# Fitting a helical minibinder to a DjlA domain protein

A glutamate stood out at the rim of this binding site, a negative charge beside a patch of leucines, valines and methionines. It belonged to the target, a co-chaperone DjlA N-terminal domain-containing protein from Burkholderiales. All structures and binding outcomes here were predicted by a model, not measured.

Target sequence: MRHYPRNSPQAAGRILALALLSDGHLSKRELDMLDRLDAHVQLGLGRTELHTVVHGFCEDLLSSMHLSWGDACQVDQATLAALMADIDDPALRRTLLQLCLAIVEADDHVAEGESVMLMAAVDHWGLHRDMLPA

Starting binder: MHVTKRAKRFARLALTTYRQQSRKVPGDPAAERRVATSAAEFLIFALFLQAEDPSDPMNKDDRRALARFFELYRAGDFEGYFDYVERVVRSN

Structure prediction before any mutation:
Amino acid sequence: MRHYPRNSPQAAGRILALALLSDGHLSKRELDMLDRLDAHVQLGLGRTELHTVVHGFCEDLLSSMHLSWGDACQVDQATLAALMADIDDPALRRTLLQLCLAIVEADDHVAEGESVMLMAAVDHWGLHRDMLPA
Amino acid sequence: MHVTKRAKRFARLALTTYRQQSRKVPGDPAAERRVATSAAEFLIFALFLQAEDPSDPMNKDDRRALARFFELYRAGDFEGYFDYVERVVRSN
């Protein structure tokens, strides 16, 4: 798994790639969805840069054997923990969760990768506790 | 109950996430509770994000549902929580 600086746009882009994984790959449909949501603008990347980060993440997962068995492309827990630890800025965490929710709304059904990303965000970030009203 | 379509989709997402992830940890009570807790916390978080979005504001039924989710979550009643989530998913 390649290394990116903490809170970098590339580290954030990998979190979106995690949410888009469905059956072990990303298609043109998922990349077009990112474009429609202007995800690259929100992360501070060029459009092509975000696509490169997303494809690179999938390549790293496949080549590094970080996927658990099941053909559902489940990323192992150690890898999930590392990916989530690279994002500790609260505003960036909120942006990523908002983008993930927008992806879910655009697709009209829940893919396995969306469930994995959302659970990982709650488990490792705990954003719900910081965002609950008094 | 006439929750917004957005709230209903968030409820469906939480329910699907809960079911999918719970099937992966059968016979592990600590893991099953963590899955239930995390999925429940996610739904509350998603509804709070919706409340901040002026383009699709919450209606009274959304706020009532959020209040009920929070009440069940604080009580630790996840069976009741996800029973209520299922009712929200089926509403309208």
């Amino acid at each position: 798994m390649r290394h990116y600086p903490r809170n970098s746009p590339q580290a954030a882009g990998r979190i979106l790639a995690l949410a888009l994984l469905s059956d072990g790959h990303l298609s043109k449909r998922e990349l077009d969805m990112l474009d429609r949501l202007d995800a690259h603008v929100q992360l501070g990347l060029g459009r092509t840069e975000l696509h490169t980060v997303v494809h690179g993440f999938c390549e790293d997962l496949l080549s590094s054997m970080h996927l658990s068995w099941g053909d559902a492309c489940q990323v192992d827990q150690a890898t999930l923990a590392a990916l989530m630890a690279d994002i500790d800025d609260p505003a960036l965490r909120r942006t990523l969760l908002q983008l993930c929710l927008a992806i879910v709304e655009a697709d009209d059904h829940v893919a396995e990768g969306e469930s994995v990303m959302l659970m990982a965000a709650v488990d490792h970030w705990g954003l719900h506790r910081d965002m609950l009203p008094a | 109950m006439h929750v917004t379509k957005r709230a209903k989709r968030f409820a469906r997402l939480a329910l699907t996430t809960y079911r999918q992830q719970s099937r992966k940890v059968p016979g592990d009570p600590a893991a099953e509770r963590r899955v239930a807790t995390s999925a429940a916390e996610f739904l509350i978080f998603a509804l709070f994000l919706q409340a901040e979005d002026p383009s699709d504001p919450m209606n009274k039924d959304d706020r009532r549902a959020l209040a009920r989710f929070f009440e069940l979550y604080r009580a630790g009643d996840f069976e009741g929580y996800f029973d209520y989530v299922e009712r929200v998913v089926r509403s309208n």

The binder had 92 residues, and every higher residue number below, including that glutamate, E105, belongs to the target. Each design was made from the best one so far, called the parent, and compared with it.

## Helix 1 and the flanks of helix 2

The first design combined F10->Y and E41->Y. Binder F10 had rested against target L101 and E105, while E41 touched H128 and formed a salt bridge with R129. From what the model said, the pair likely diminished binding. The binder could not be placed reliably, so neither tyrosine could be singled out.

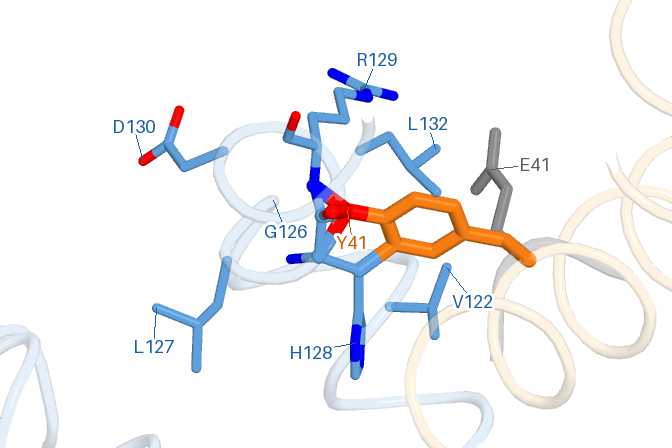
Binder E41->Y, with the old side chain in gray, the new one in orange, and target residues including H128 and R129 in blue. Only one of the repeated predictions is pictured each time, with dashes for its possible hydrogen bonds; the text goes by what most predictions agree on, which may be fewer bonds.

Two changes were made next: T17->Q and K24->N. T17 had hydrogen-bonded to target S115 and touched M119, and K24 had paired with E112. The predicted outcome for binding was a steep decline. No dependable structure emerged, though a neutral asparagine could not have kept the lysine's salt bridge.

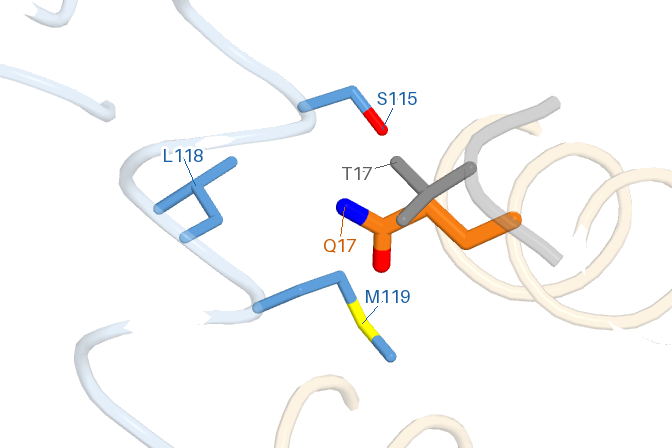
Binder T17->Q with target S115, L118 and M119.

On helix 2, L49 lay against target Q98. When L49->G was modeled, the complex was destabilized. Its geometry was uncertain, but glycine both removes the side chain and tends to loosen helices, and either may have mattered.

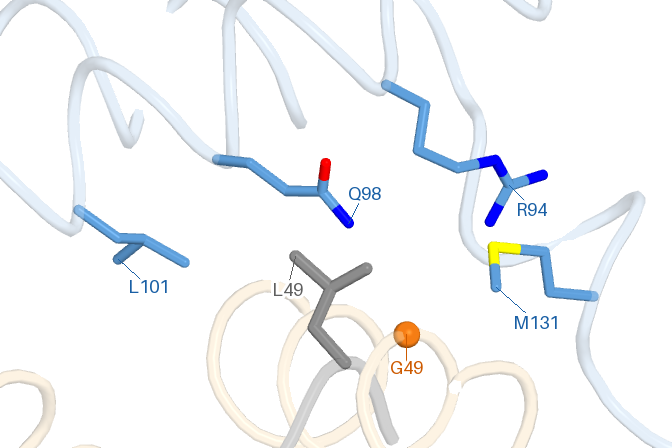
Binder L49->G with target R94, Q98, L101 and M131.

Q21->Y replaced a glutamine that only grazed target E112, S115, V116 and M119. Its computed effect on binding was negative. The tyrosine settled against M119, but binder T16, Q20 and K24 lost their respective contacts with V110, S115 and E112. Making room for the ring may have displaced this stretch of helix 1.

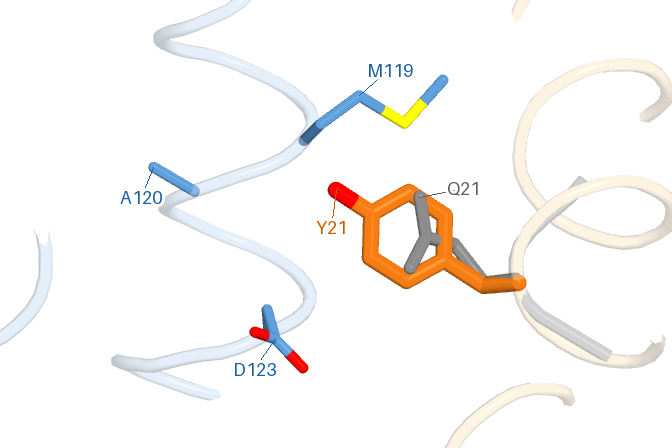
Binder Q21->Y with target M119, A120 and D123, the old binder overlaid on the new pose.

L49->A shortened the leucine beside target Q98 to a methyl group. The short version of the prediction: likely worse binding. The alanine merely brushed L101. Because alanine suits helices well, lost packing seemed a better common explanation for this result and the glycine one than flexibility.

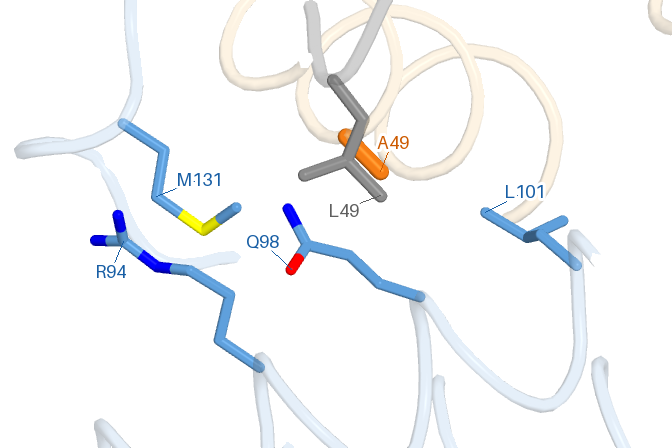
Binder L49->A with target R94, Q98, L101 and M131.

## The hydrophobic middle

With the starting binder still the parent, F42->L replaced a ring lying against target L101 and L118. Given this replacement, the model expected greatly improved binding, and the design became the parent. Leucine kept L118 and reached V122. Elsewhere, binder F45 gained R94, E41 moved from H128 to L127, and R9 traded its D108 salt bridge and E105 backbone hydrogen bond for a salt bridge with E105. The smaller side chain probably let both helices seat differently.

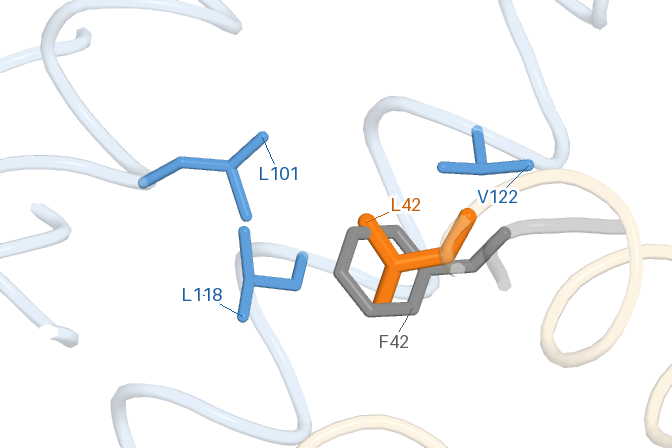
Binder F42->L with target L101, L118 and V122.

S38->W put tryptophan where serine had touched target M119 and V122. According to the model, it likely weakened binding. The tryptophan kept both partners and added D123, so the contacts alone did not explain the result. A bulky ring may have been a poor neighbor for that charged aspartate.

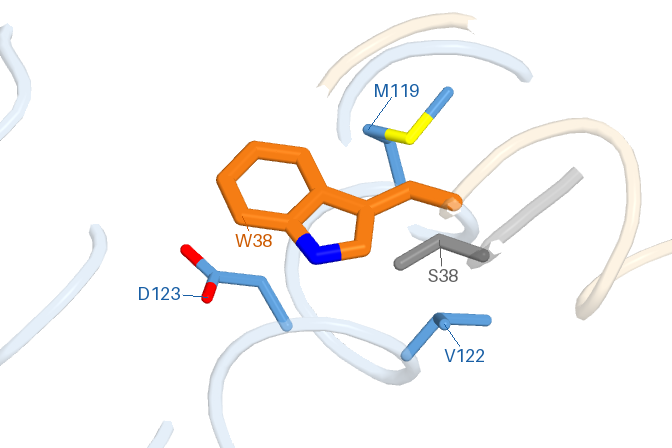
Binder S38->W with target M119, V122 and D123.

The next design made two changes, Q21->S and F45->A. In this parent, Q21 hydrogen-bonded to target S115 and touched V116 and M119, while F45 spread across R94, L97, L101, L127 and M131. The predicted outcome was little change, and the parent was kept. Both new residues hardly reached the target, but binder L49 picked up L97 and M131, perhaps compensating for the missing ring.

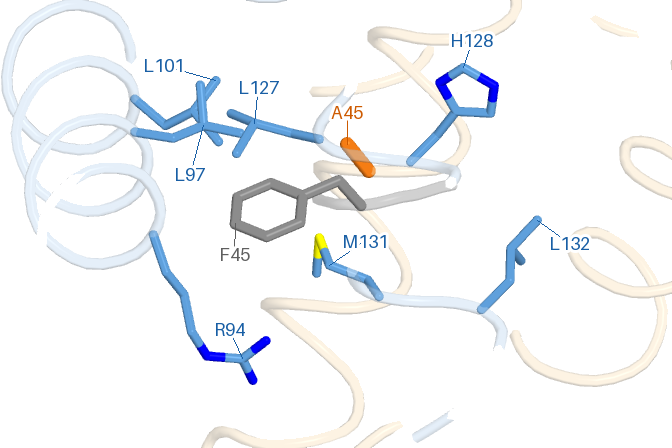
Binder F45->A with target residues including L97, L101, L127 and M131.

Binder E41 now leaned on target L127. When E41->L was modeled, the complex became less stable. The leucine made only glancing contact with L127, suggesting that it gave up a polar group without finding useful hydrophobic packing in return.

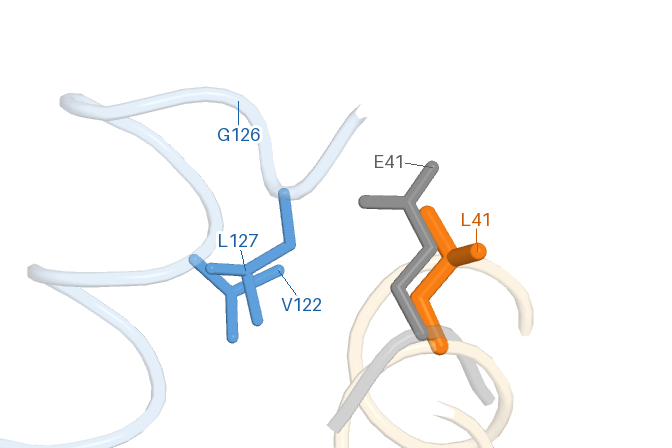
Binder E41->L with target V122, G126 and L127.

L13->I and F45->I came together. L13 had touched target V110 and L118, and F45 still covered its patch around L97, L127 and M131. Their predicted effect on binding was positive, and both were carried forward. I13 met V104, E105 and V110, I45 met L97, L127, H128 and M131, and binder L49 gained L97. Branched aliphatic side chains may have fitted these surfaces better, but neither replacement was tested alone.

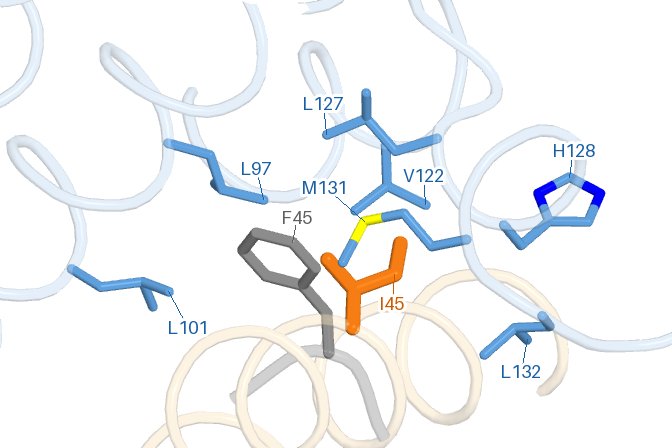
Binder F45->I with target residues including L97, L127, H128 and M131.

## Helix 3 and the target's tail

Y73->T altered a tyrosine that just skimmed target H128. In short, the model pointed to worse binding. Threonine held no lasting contact with the target, and binder I13 lost E105. The tyrosine may have supported the binder's own fold, something its faint target contact would not reveal.

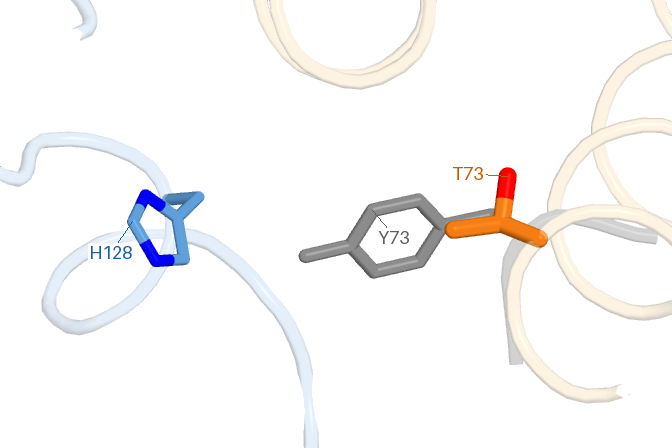
Binder Y73->T with target H128.

Its neighbor R74 scarcely reached target A134. Given R74->W, the model expected essentially unaltered binding, and the arginine stayed. The tryptophan found no consistent partner, so its extra surface apparently went unused.

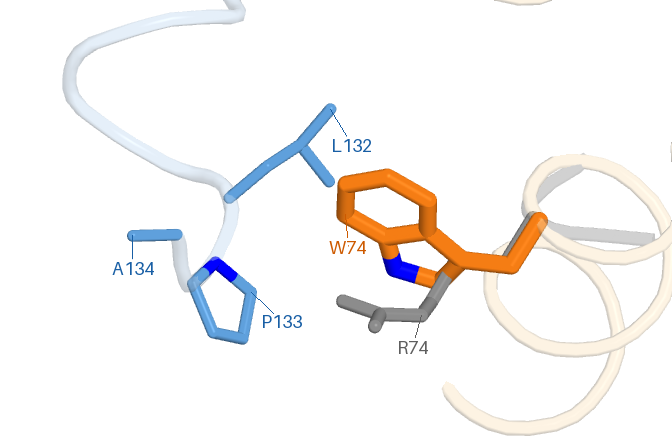
Binder R74->W with target L132, P133 and A134.

F70->I replaced a ring resting on target L132 and P133. From what the model said, it likely enhanced binding, and this design became the parent. Isoleucine retained L132, while binder R74 gained a hydrogen bond to the backbone of P133. Less bulk may have let the target's tail settle within the arginine's reach.

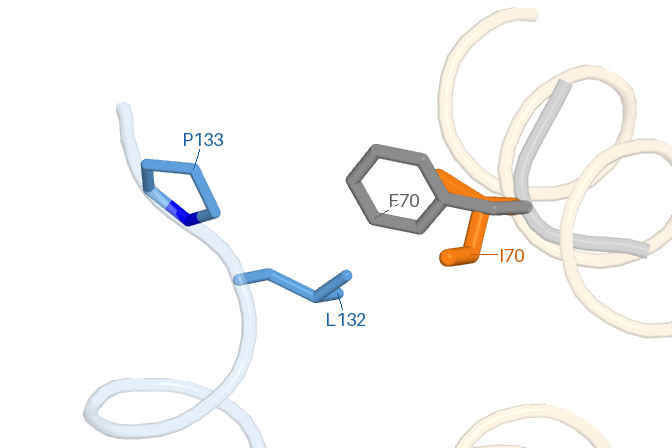
Binder F70->I with target L132 and P133.

## The face of helix 2 and its surroundings

Another change was made at position 49: L49->H. By now the leucine touched target R94, L97, Q98 and M131. The computed outcome for binding was a decline. Histidine hydrogen-bonded to Q98 but let go of the others, and binder I45 lost a contact with V122. As with glycine and alanine, the likely cost was leucine's nonpolar packing.

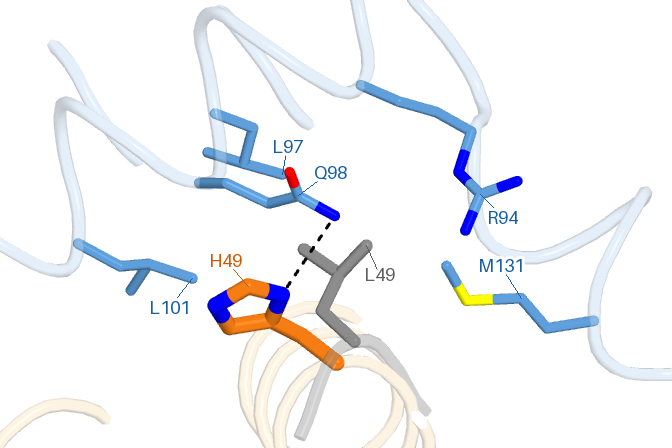
Binder L49->H with target R94, L97, Q98, L101 and M131.

In the parent, E41 hydrogen-bonded to target H128, and F48 lay over M131 and L132. When E41->I and F48->I were modeled together, the complex was strongly destabilized. I41 touched V122 instead, I48 kept only M131, and binder I45 lost L97 and V122. The missing hydrogen bond, the reduced cover of the tail, or both could have been responsible.

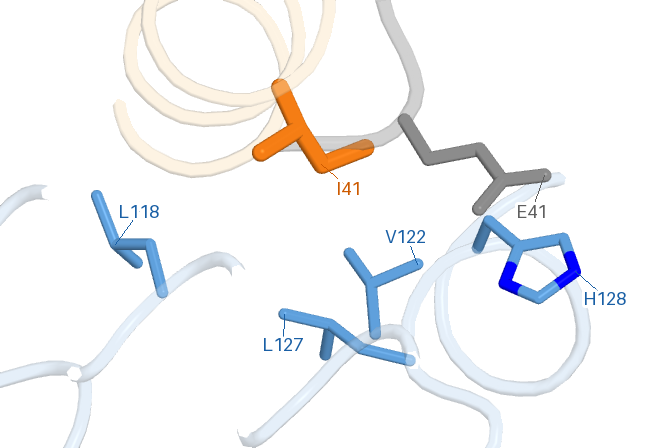
Binder E41->I with target L118, V122, L127 and H128.

T17->H was paired with I45->T. T17 had sat against target S115, and I45 among L97, V122, L127, H128 and M131. The predicted effect on binding was sharply negative. H17 touched M119 instead, T45 retained only M131, and binder R9 lost its salt bridge with E105. Since alanine had been tolerated at position 45 in an earlier pair, size alone seemed an incomplete explanation. A hydroxyl in nonpolar surroundings or a bulkier residue at 17 may have contributed.

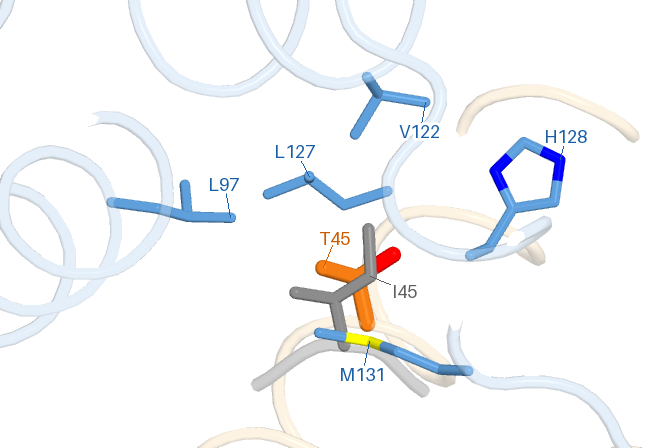
Binder I45->T with target L97, V122, L127, H128 and M131.

## The whole interface

The best design overall carried L13->I, F42->L, F45->I and F70->I. It was predicted to bind far better than the starting binder, with a confidently modeled interface.

Its sequence: MHVTKRAKRFARIALTTYRQQSRKVPGDPAAERRVATSAAELLIIALFLQAEDPSDPMNKDDRRALARFIELYRAGDFEGYFDYVERVVRSN

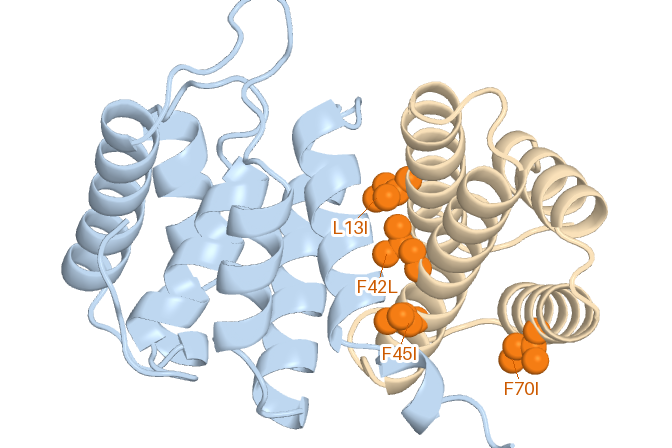
The final complex, with the target in pale blue, the binder in pale orange, and side chains that differ from the start as orange spheres.

The predictions favored medium-sized aliphatic side chains against this target's hydrophobic surface. The clearest case was leucine at binder position 42, facing L118 and V122. Leucine at 49 and isoleucine at 70 were also supported by single replacements, while the isoleucines at 13 and 45 were favored only as a pair. Aromatic rings still had a place, with F10 against target L101, and F48 and Y73 against L132.

Around that core, the preferred design offered polar partners: R6 and R9 for target E105, K24 for E112, and E52 for R94. Binder Q20 and Q21 hydrogen-bonded to S115, S38 to D123, E41 to H128, and R74 to the backbone of P133.

The predictions argued against large rings at 21 and 38, tiny or polar residues at 49, and trimming Y73 to threonine. Every design with a more hydrophobic residue at 41 also fared worse, as did both that enlarged T17, though only E41->L among these was tested alone. Overall, the model preferred a compact nonpolar center with its polar rim left in place.